The target is glutathione S-transferase: MSLNPIYLYVGADYVSAFAMSAFVALKEKGLRFELRTVDLKNKEQHSSAYREISITRRIPTLLHGDFALSESSAIAEYLDEVYPTPKHATVLPADREMRALARQLQAWIRSDFMPLKSERQADRIYFPESVKPLSEPAQLACDKLLAAADQLIRDDRYGVFGDWCIADTDFALMLNRLVACGDPVPPKIVRYIERQWSRSSVQQWVNQVRG

The starting binder is a nanobody, numbered sequentially rather than by an antibody scheme: QVQLVESGGGLVQAGDSLRLSCAASGRTDSTDIMAWFRQAPGKEREFVAAIKLKILFPYYADSVRGRFTISKDNAKNTVNLRMNSLKSEDTAIYYCAAGLSDDSDLVYDPDAYDYWGQGTQVTVSS

Predicted starting complex, target first:
Amino acid sequence: MSLNPIYLYVGADYVSAFAMSAFVALKEKGLRFELRTVDLKNKEQHSSAYREISITRRIPTLLHGDFALSESSAIAEYLDEVYPTPKHATVLPADREMRALARQLQAWIRSDFMPLKSERQADRIYFPESVKPLSEPAQLACDKLLAAADQLIRDDRYGVFGDWCIADTDFALMLNRLVACGDPVPPKIVRYIERQWSRSSVQQWVNQVRG
Amino acid sequence: QVQLVESGGGLVQAGDSLRLSCAASGRTDSTDIMAWFRQAPGKEREFVAAIKLKILFPYYADSVRGRFTISKDNAKNTVNLRMNSLKSEDTAIYYCAAGLSDDSDLVYDPDAYDYWGQGTQVTVSS
């Protein structure tokens, strides 16, 4: 098993959904790592020093020894390959078809819902503001998201695919944009978000001190 | 023993905004939830909003949903209620409360809260 040091680079404001996903994946696998911050307000991600670390110039970026990898979903896949069961819990489902559907959910959240994301940004989970009603395009995106959540979420199972996986954290974060801002969300979906938010890995991210 | 102190109340016009703050002191490590309740003259105390402190997860009464937001300011160690689009019906004494229960079914129940502030008056004129 690799003994190379692990670093995770995240924005100093601790608000990025993608940084949270990579952080949670590391915590759920029980991996030791050092969290390092990038000052996005002062554009440190554009510095020559950060360019040497991250080809994408984005957060999150994993540094594993000399190997650098950005994109939270790629990081989760890499960690499952390098730190497999039984020594380390996986963050993606073991079943091939469930794993494919988890990847689909993660990719869909990233590629869709832009009107909703624009009006309900992830930082609102930590800094909620008075809401304006969703615009028509954002309301349509919200309705689409909630319809999918109603089909995927069940009270008789913990995660969308059975046991917890990293896609549950990502999905709960997307949905929690609504709850944090006081938008109406059906009780079943609220219960799902709350149980995902109750995980120790999530609590450690959520309880970072933000200035 | 936990002591709660509210601030930020006052007299405003309908449509205005206010921000209430609740500072907690004492043995706060045992409290899992903080909430705002309000009481209008001649009415019973009613739930407004709550936040589970360990997970920063909010709850809202239907009458305030979309207009009020509850948040925790970790730097100041306060729980805040931002009230927008105020209506005359929002006129009340607003009380901060803290409780030991993490049971989601008890969030709305004033009897589940062990500590209470003195209250701050909010008056919304037409």

All structures and binding effects here are computed, not measured.

## Round 1: positions 57 and 59

Tyrosine in place of Phe57 and lysine in place of Tyr59, both in the binder's CDR2, give a far worse predicted binder. In the parent sequence, Phe57 rests against the target's Val179, Val190, Ile193 and Glu194, while Tyr59 hydrogen-bonds to Glu194. The variant has no reliable docked position. A hydroxyl may be costly in that largely hydrophobic pocket, but either substitution could be responsible.

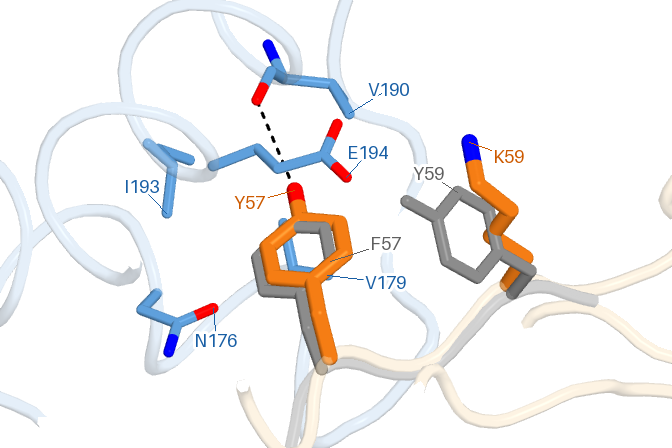
Tyrosine for Phe57 and lysine for Tyr59 near the target's Val179, Val190, Ile193 and Glu194, with old side chains gray, new ones orange and target residues blue. Throughout, dashed lines are the polar contacts of just the one model drawn; the description keeps to bonds found in a majority of the models.

## Round 2: position 114

With asparagine in place of Asp114, the nanobody is predicted to bind far less tightly. This CDR3 aspartate has no steady contact with the target, yet the model can no longer place the binder with confidence. The contacts do not explain why.

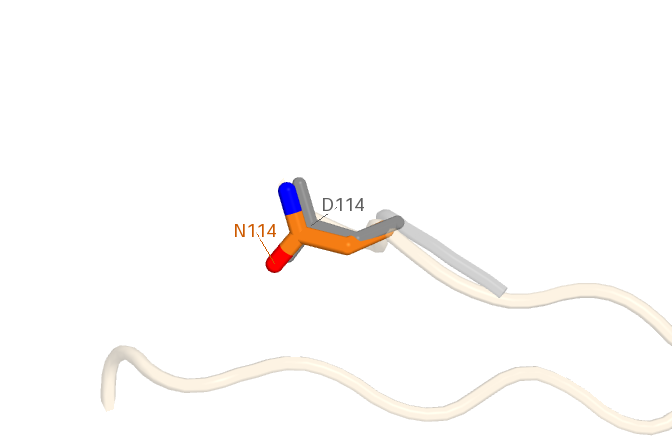
Asparagine for Asp114, with no target residue close enough to draw.

## Round 3: position 53

Phenylalanine in place of Leu53 is expected to leave the complex about as strong as before. Either side chain at this CDR2 position only grazes the target's Asn207, so the ring probably has little to engage. The parent sequence stays.

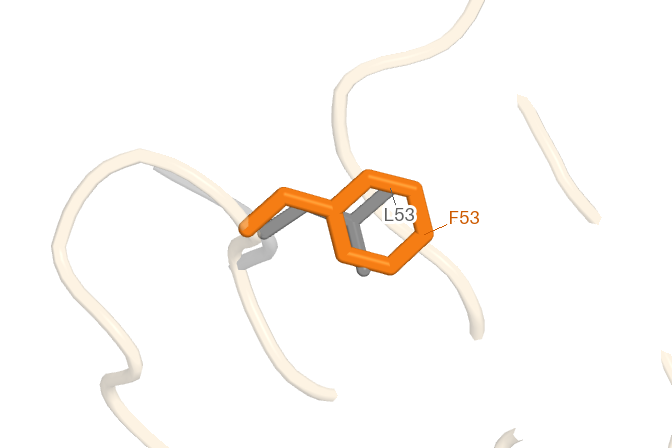
Phenylalanine for Leu53, with no target residue in range.

## Round 4: positions 54 and 56

Putting glycine in place of Lys54 and methionine in place of Leu56 loosens the predicted grip. Glycine keeps the backbone hydrogen bond to the target's Asn207, and methionine lies against Val206 as leucine does. Glycine could make CDR2 too flexible, but the contacts show no cause, and the two substitutions cannot be separated.

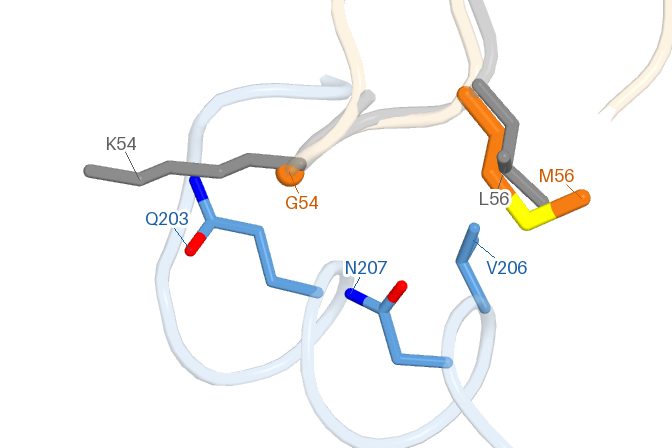
Glycine for Lys54 and methionine for Leu56 beside the target's Gln203, Val206 and Asn207.

## Round 5: position 58

Isoleucine in place of Pro58 comes out as destabilizing in the modelled complex. The contact from this CDR2 position moves from the target's Val179 to Ala180. Nearby, the binder's Ile55 trades packing on the target's Trp197 for a backbone hydrogen bond, and Phe57 picks up Trp197. The loop appears to resettle without profit.

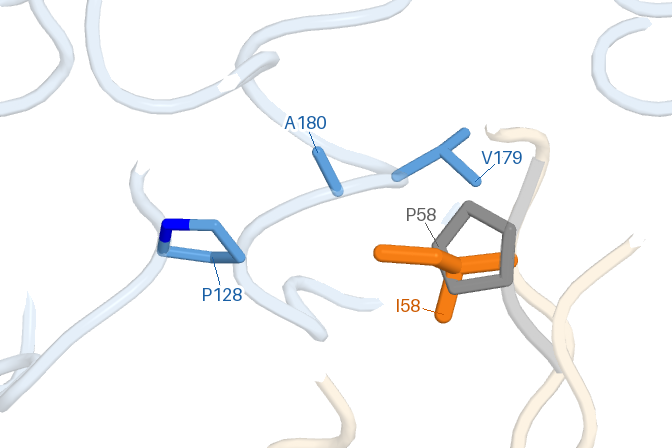
Isoleucine for Pro58 near the target's Pro128, Val179 and Ala180.

## Round 6: position 58

Aspartate in place of Pro58 makes no real difference to predicted binding. The Val179 contact disappears, aspartate finds no steady partner, and the nanobody docks differently. The tie therefore says little about how the original site tolerates a charge, and proline stays.

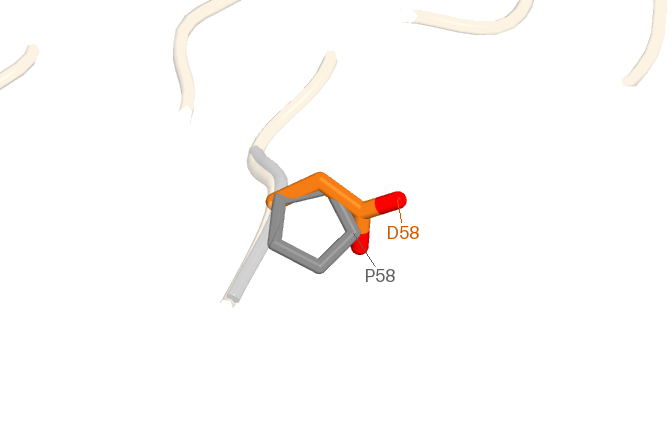
Aspartate for Pro58, with the old binder laid onto the new pose and no target residue near enough to show.

## Round 7: position 58

With tyrosine in place of Pro58, the nanobody is predicted to bind more tightly. Tyrosine gives up Val179 but packs against the target's Pro128 and Ala180 and hydrogen-bonds to the backbone of Ile125. A long aromatic side chain with a polar tip seems to reach what isoleucine cannot.

The rest of CDR2 adjusts too. Lys54 loses its bond to Asn207, Leu56 meets the target's Tyr126, and Ile55 exchanges packing on Trp197 for backbone hydrogen bonds to Trp197 and Gln203. This variant becomes the parent sequence.

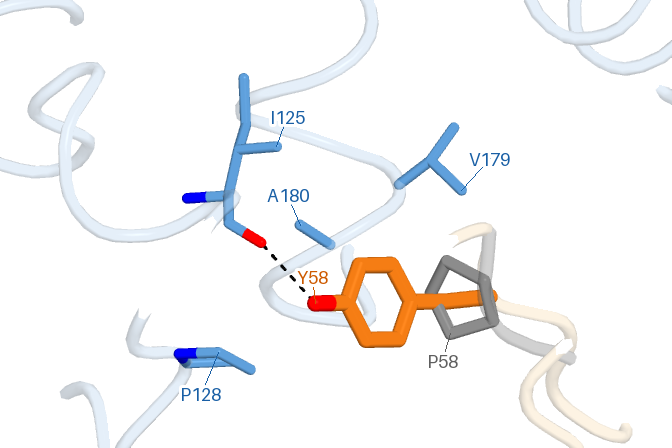
Tyrosine for Pro58 among the target's Ile125, Pro128, Val179 and Ala180.

## Round 8: position 55

Leucine in place of Ile55 is expected to strengthen the complex. Both backbone hydrogen bonds remain, but where isoleucine packs only on Gln203, leucine also covers the target's Glu194, Trp197 and Ser198. Branching one carbon farther from the backbone probably fits this helical surface better. Leu55 joins Tyr58 in the parent sequence.

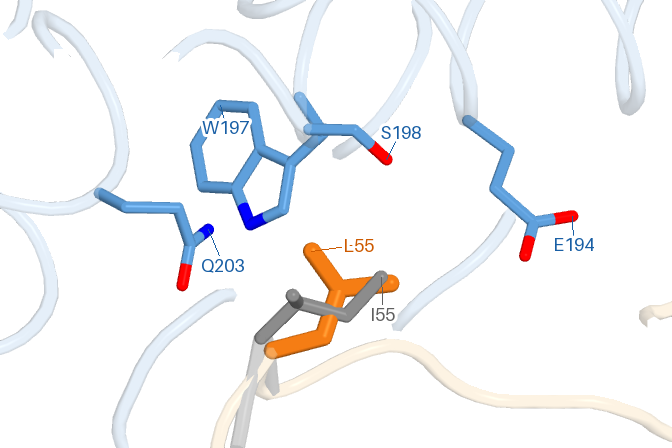
Leucine for Ile55 against the target's Glu194, Trp197, Ser198 and Gln203.

## Round 9: positions 58 and 104

Introducing phenylalanine in place of Tyr58 and glutamine in place of Ser104 weakens the modelled hold. Phenylalanine keeps Pro128 and Ala180 but cannot hydrogen-bond to Ile125, and the binder's Leu56 loses a backbone bond to Trp197. In CDR3, glutamine preserves serine's hydrogen bond to Glu194 and adds packing there and on the target's Arg191. The missing tyrosine hydroxyl is a plausible cause, though it is not tested alone.

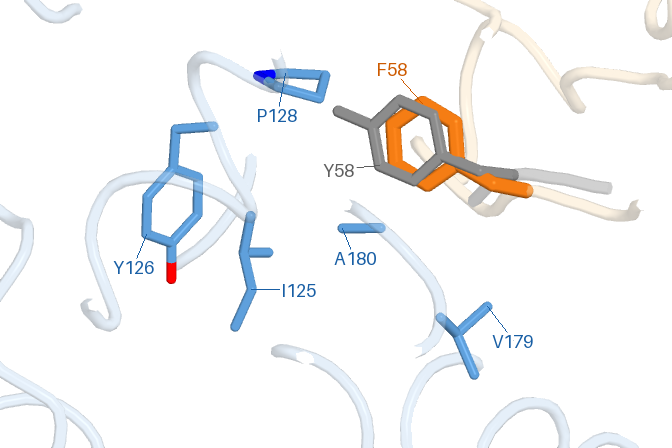
Phenylalanine for Tyr58 near the target's Ile125, Tyr126, Pro128, Val179 and Ala180.

## Round 10: position 104

Threonine in place of Ser104 is computed to be about neutral for binding. It keeps the hydrogen bond to Glu194 and also packs against that residue. The extra methyl group apparently adds little, and serine is retained.

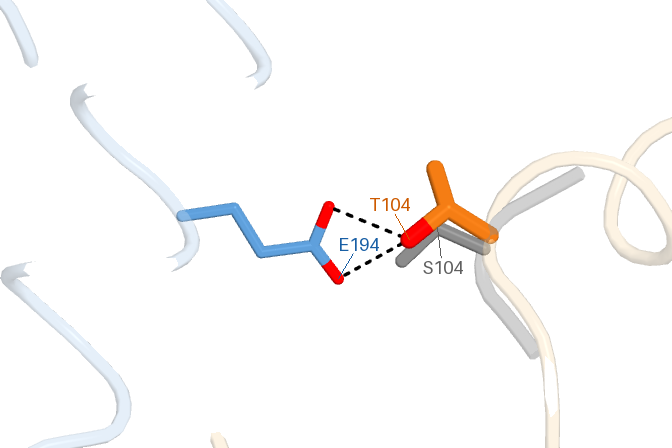
Threonine for Ser104 beside the target's Glu194.

## Round 11: position 55

Serine in place of Leu55 gives a worse predicted binder. The backbone bonds to Trp197 and Gln203 survive, but all the packing at this position goes. Together with round 8, this suggests that leucine earns its place through the surface its side chain buries.

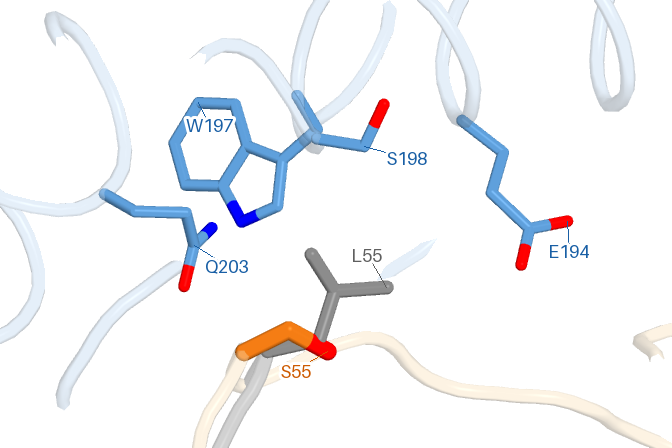
Serine for Leu55 facing the target's Glu194, Trp197, Ser198 and Gln203.

## Round 12: positions 56 and 59

With tryptophan in place of Leu56 and histidine in place of Tyr59, the nanobody is predicted to bind about as tightly as the parent sequence. Tryptophan still contacts Tyr126 and Val206, though without the backbone bond to Trp197. Histidine keeps the hydrogen bond to Glu194 but not the packing against it. The main partners are preserved, which may explain the tie, and neither substitution is carried forward.

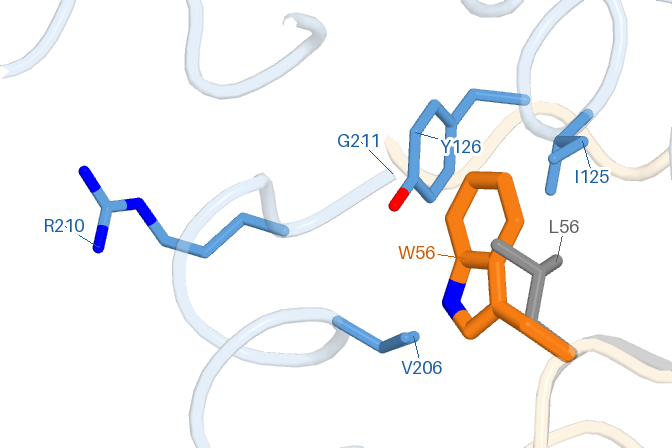
Tryptophan for Leu56 near the target's Ile125, Tyr126, Val206 and Arg210.

## Round 13: position 57

Isoleucine in place of Phe57 is expected to weaken the complex severely. By now the ring touches the target's Asn176, Val179, Val190, Ile193, Glu194 and Trp197, and isoleucine reaches only Glu194 and Trp197. The binder's Leu55 and Leu56 also lose backbone bonds to Gln203 and Trp197, respectively. Hydrophobicity alone seems insufficient: the ring probably fills the pocket and holds the neighbouring loop in place.

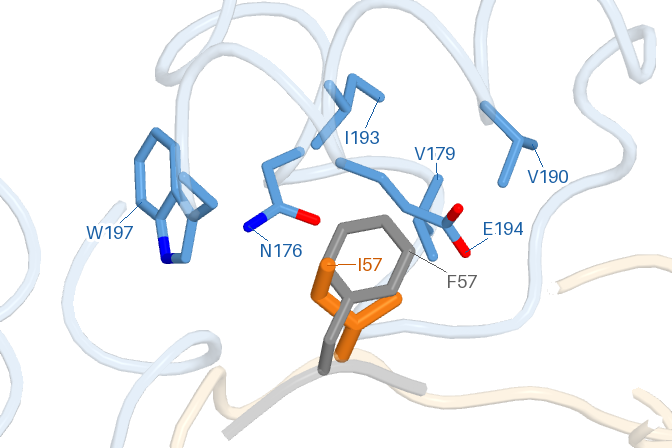
Isoleucine for Phe57 among the target's Asn176, Val179, Val190, Ile193, Glu194 and Trp197.

## Round 14: positions 56 and 59

Placing isoleucine at Leu56 and phenylalanine at Tyr59 loosens the predicted grip. Isoleucine keeps Val206 but loses Tyr126 and the backbone bond to Trp197. Phenylalanine, having no hydroxyl to donate a hydrogen bond, only brushes Glu194. The contrast with round 12 suggests that the Tyr126 contact, the Glu194 bond or both matter.

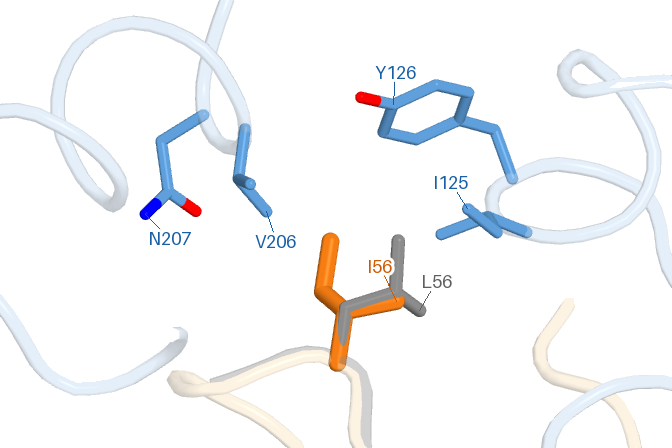
Isoleucine for Leu56 near the target's Ile125, Tyr126, Val206 and Asn207.

## Round 15: positions 32 and 108

Lysine in place of Asp32 in CDR1, with proline in place of Tyr108 in CDR3, comes out as stabilizing in the modelled complex. Neither position contacts the target steadily before or after, and the only interface change is that Tyr59 stops packing on Glu194. Altered charge or loop shape might contribute, but the contacts do not account for the gain. Both substitutions enter the parent sequence.

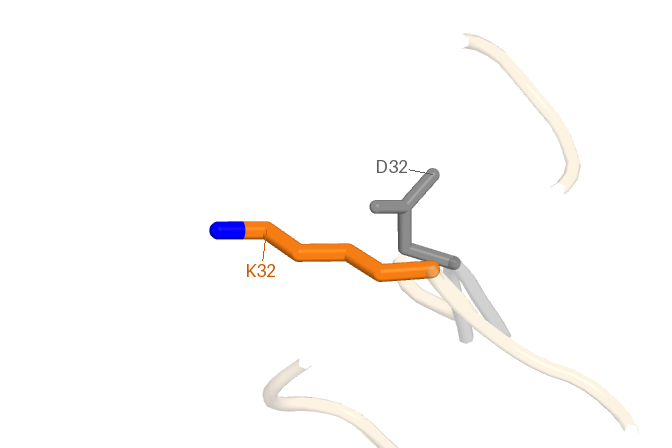
Lysine for Asp32, with no target residue close enough to draw.

## Round 16: positions 57 and 59

Tyrosine in place of Phe57 and glycine in place of Tyr59 give a far worse predicted binder. Glycine has no side chain to bond with Glu194, tyrosine brings a hydroxyl to the phenylalanine's pocket, and no dependable pose emerges. Tyr57 is shared with round 1, which makes it suspect, but both variants also remove Tyr59.

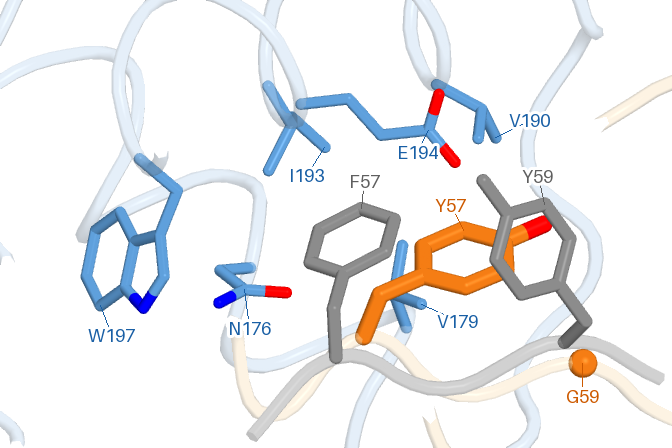
Tyrosine for Phe57 and glycine for Tyr59 near the target's Val179, Val190, Ile193, Glu194 and Trp197.

## What the target wants

The best design is that of round 15, carrying Lys32, Leu55, Tyr58 and Pro108. It has a confidently modelled interface and is predicted to bind far better than the starting nanobody: QVQLVESGGGLVQAGDSLRLSCAASGRTDSTKIMAWFRQAPGKEREFVAAIKLKLLFYYYADSVRGRFTISKDNAKNTVNLRMNSLKSEDTAIYYCAAGLSDDSDLVPDPDAYDYWGQGTQVTVSS

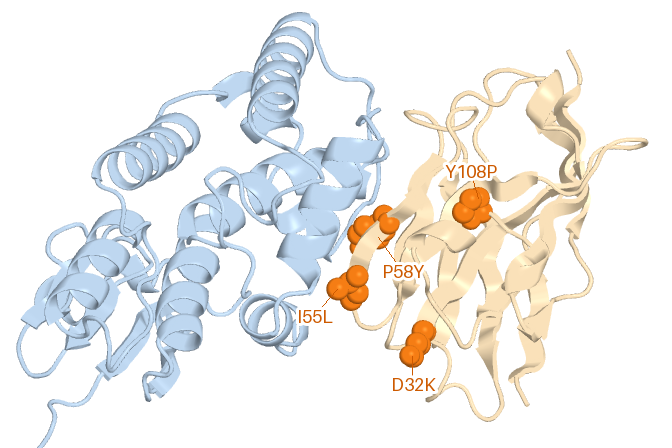
The final complex, with the target pale blue, the binder pale orange and side chains that differ from the start as orange spheres.

The predictions favor an interface carried by CDR2. They prefer phenylalanine at 57 in the pocket around the target's Val179, Val190 and Ile193, leucine at 55 against Trp197 and Gln203, and tyrosine at 58 reaching the Ile125 backbone. Position 56 appears to suit a hydrophobic side chain that spans Tyr126 and Val206.

The target's Glu194 is the polar centre, forming a salt bridge with the binder's Lys52 and hydrogen bonds with Tyr59 and Ser104. Donors at 59 and 104 seem worth keeping, with histidine and threonine as possible alternatives. Framework residues border the site, with Tyr60, Arg65 and Gly66 meeting the target's Gly182 and Pro184, and Thr69 and Ser71 meeting Pro128.

The predictions argue against shrinking residues 55 or 57, putting isoleucine at 58, or replacing Phe57 and Tyr59 together. Positions outside the interface need care too: they favor keeping Asp114 and the Lys32 and Pro108 pair, although none steadily touches the target.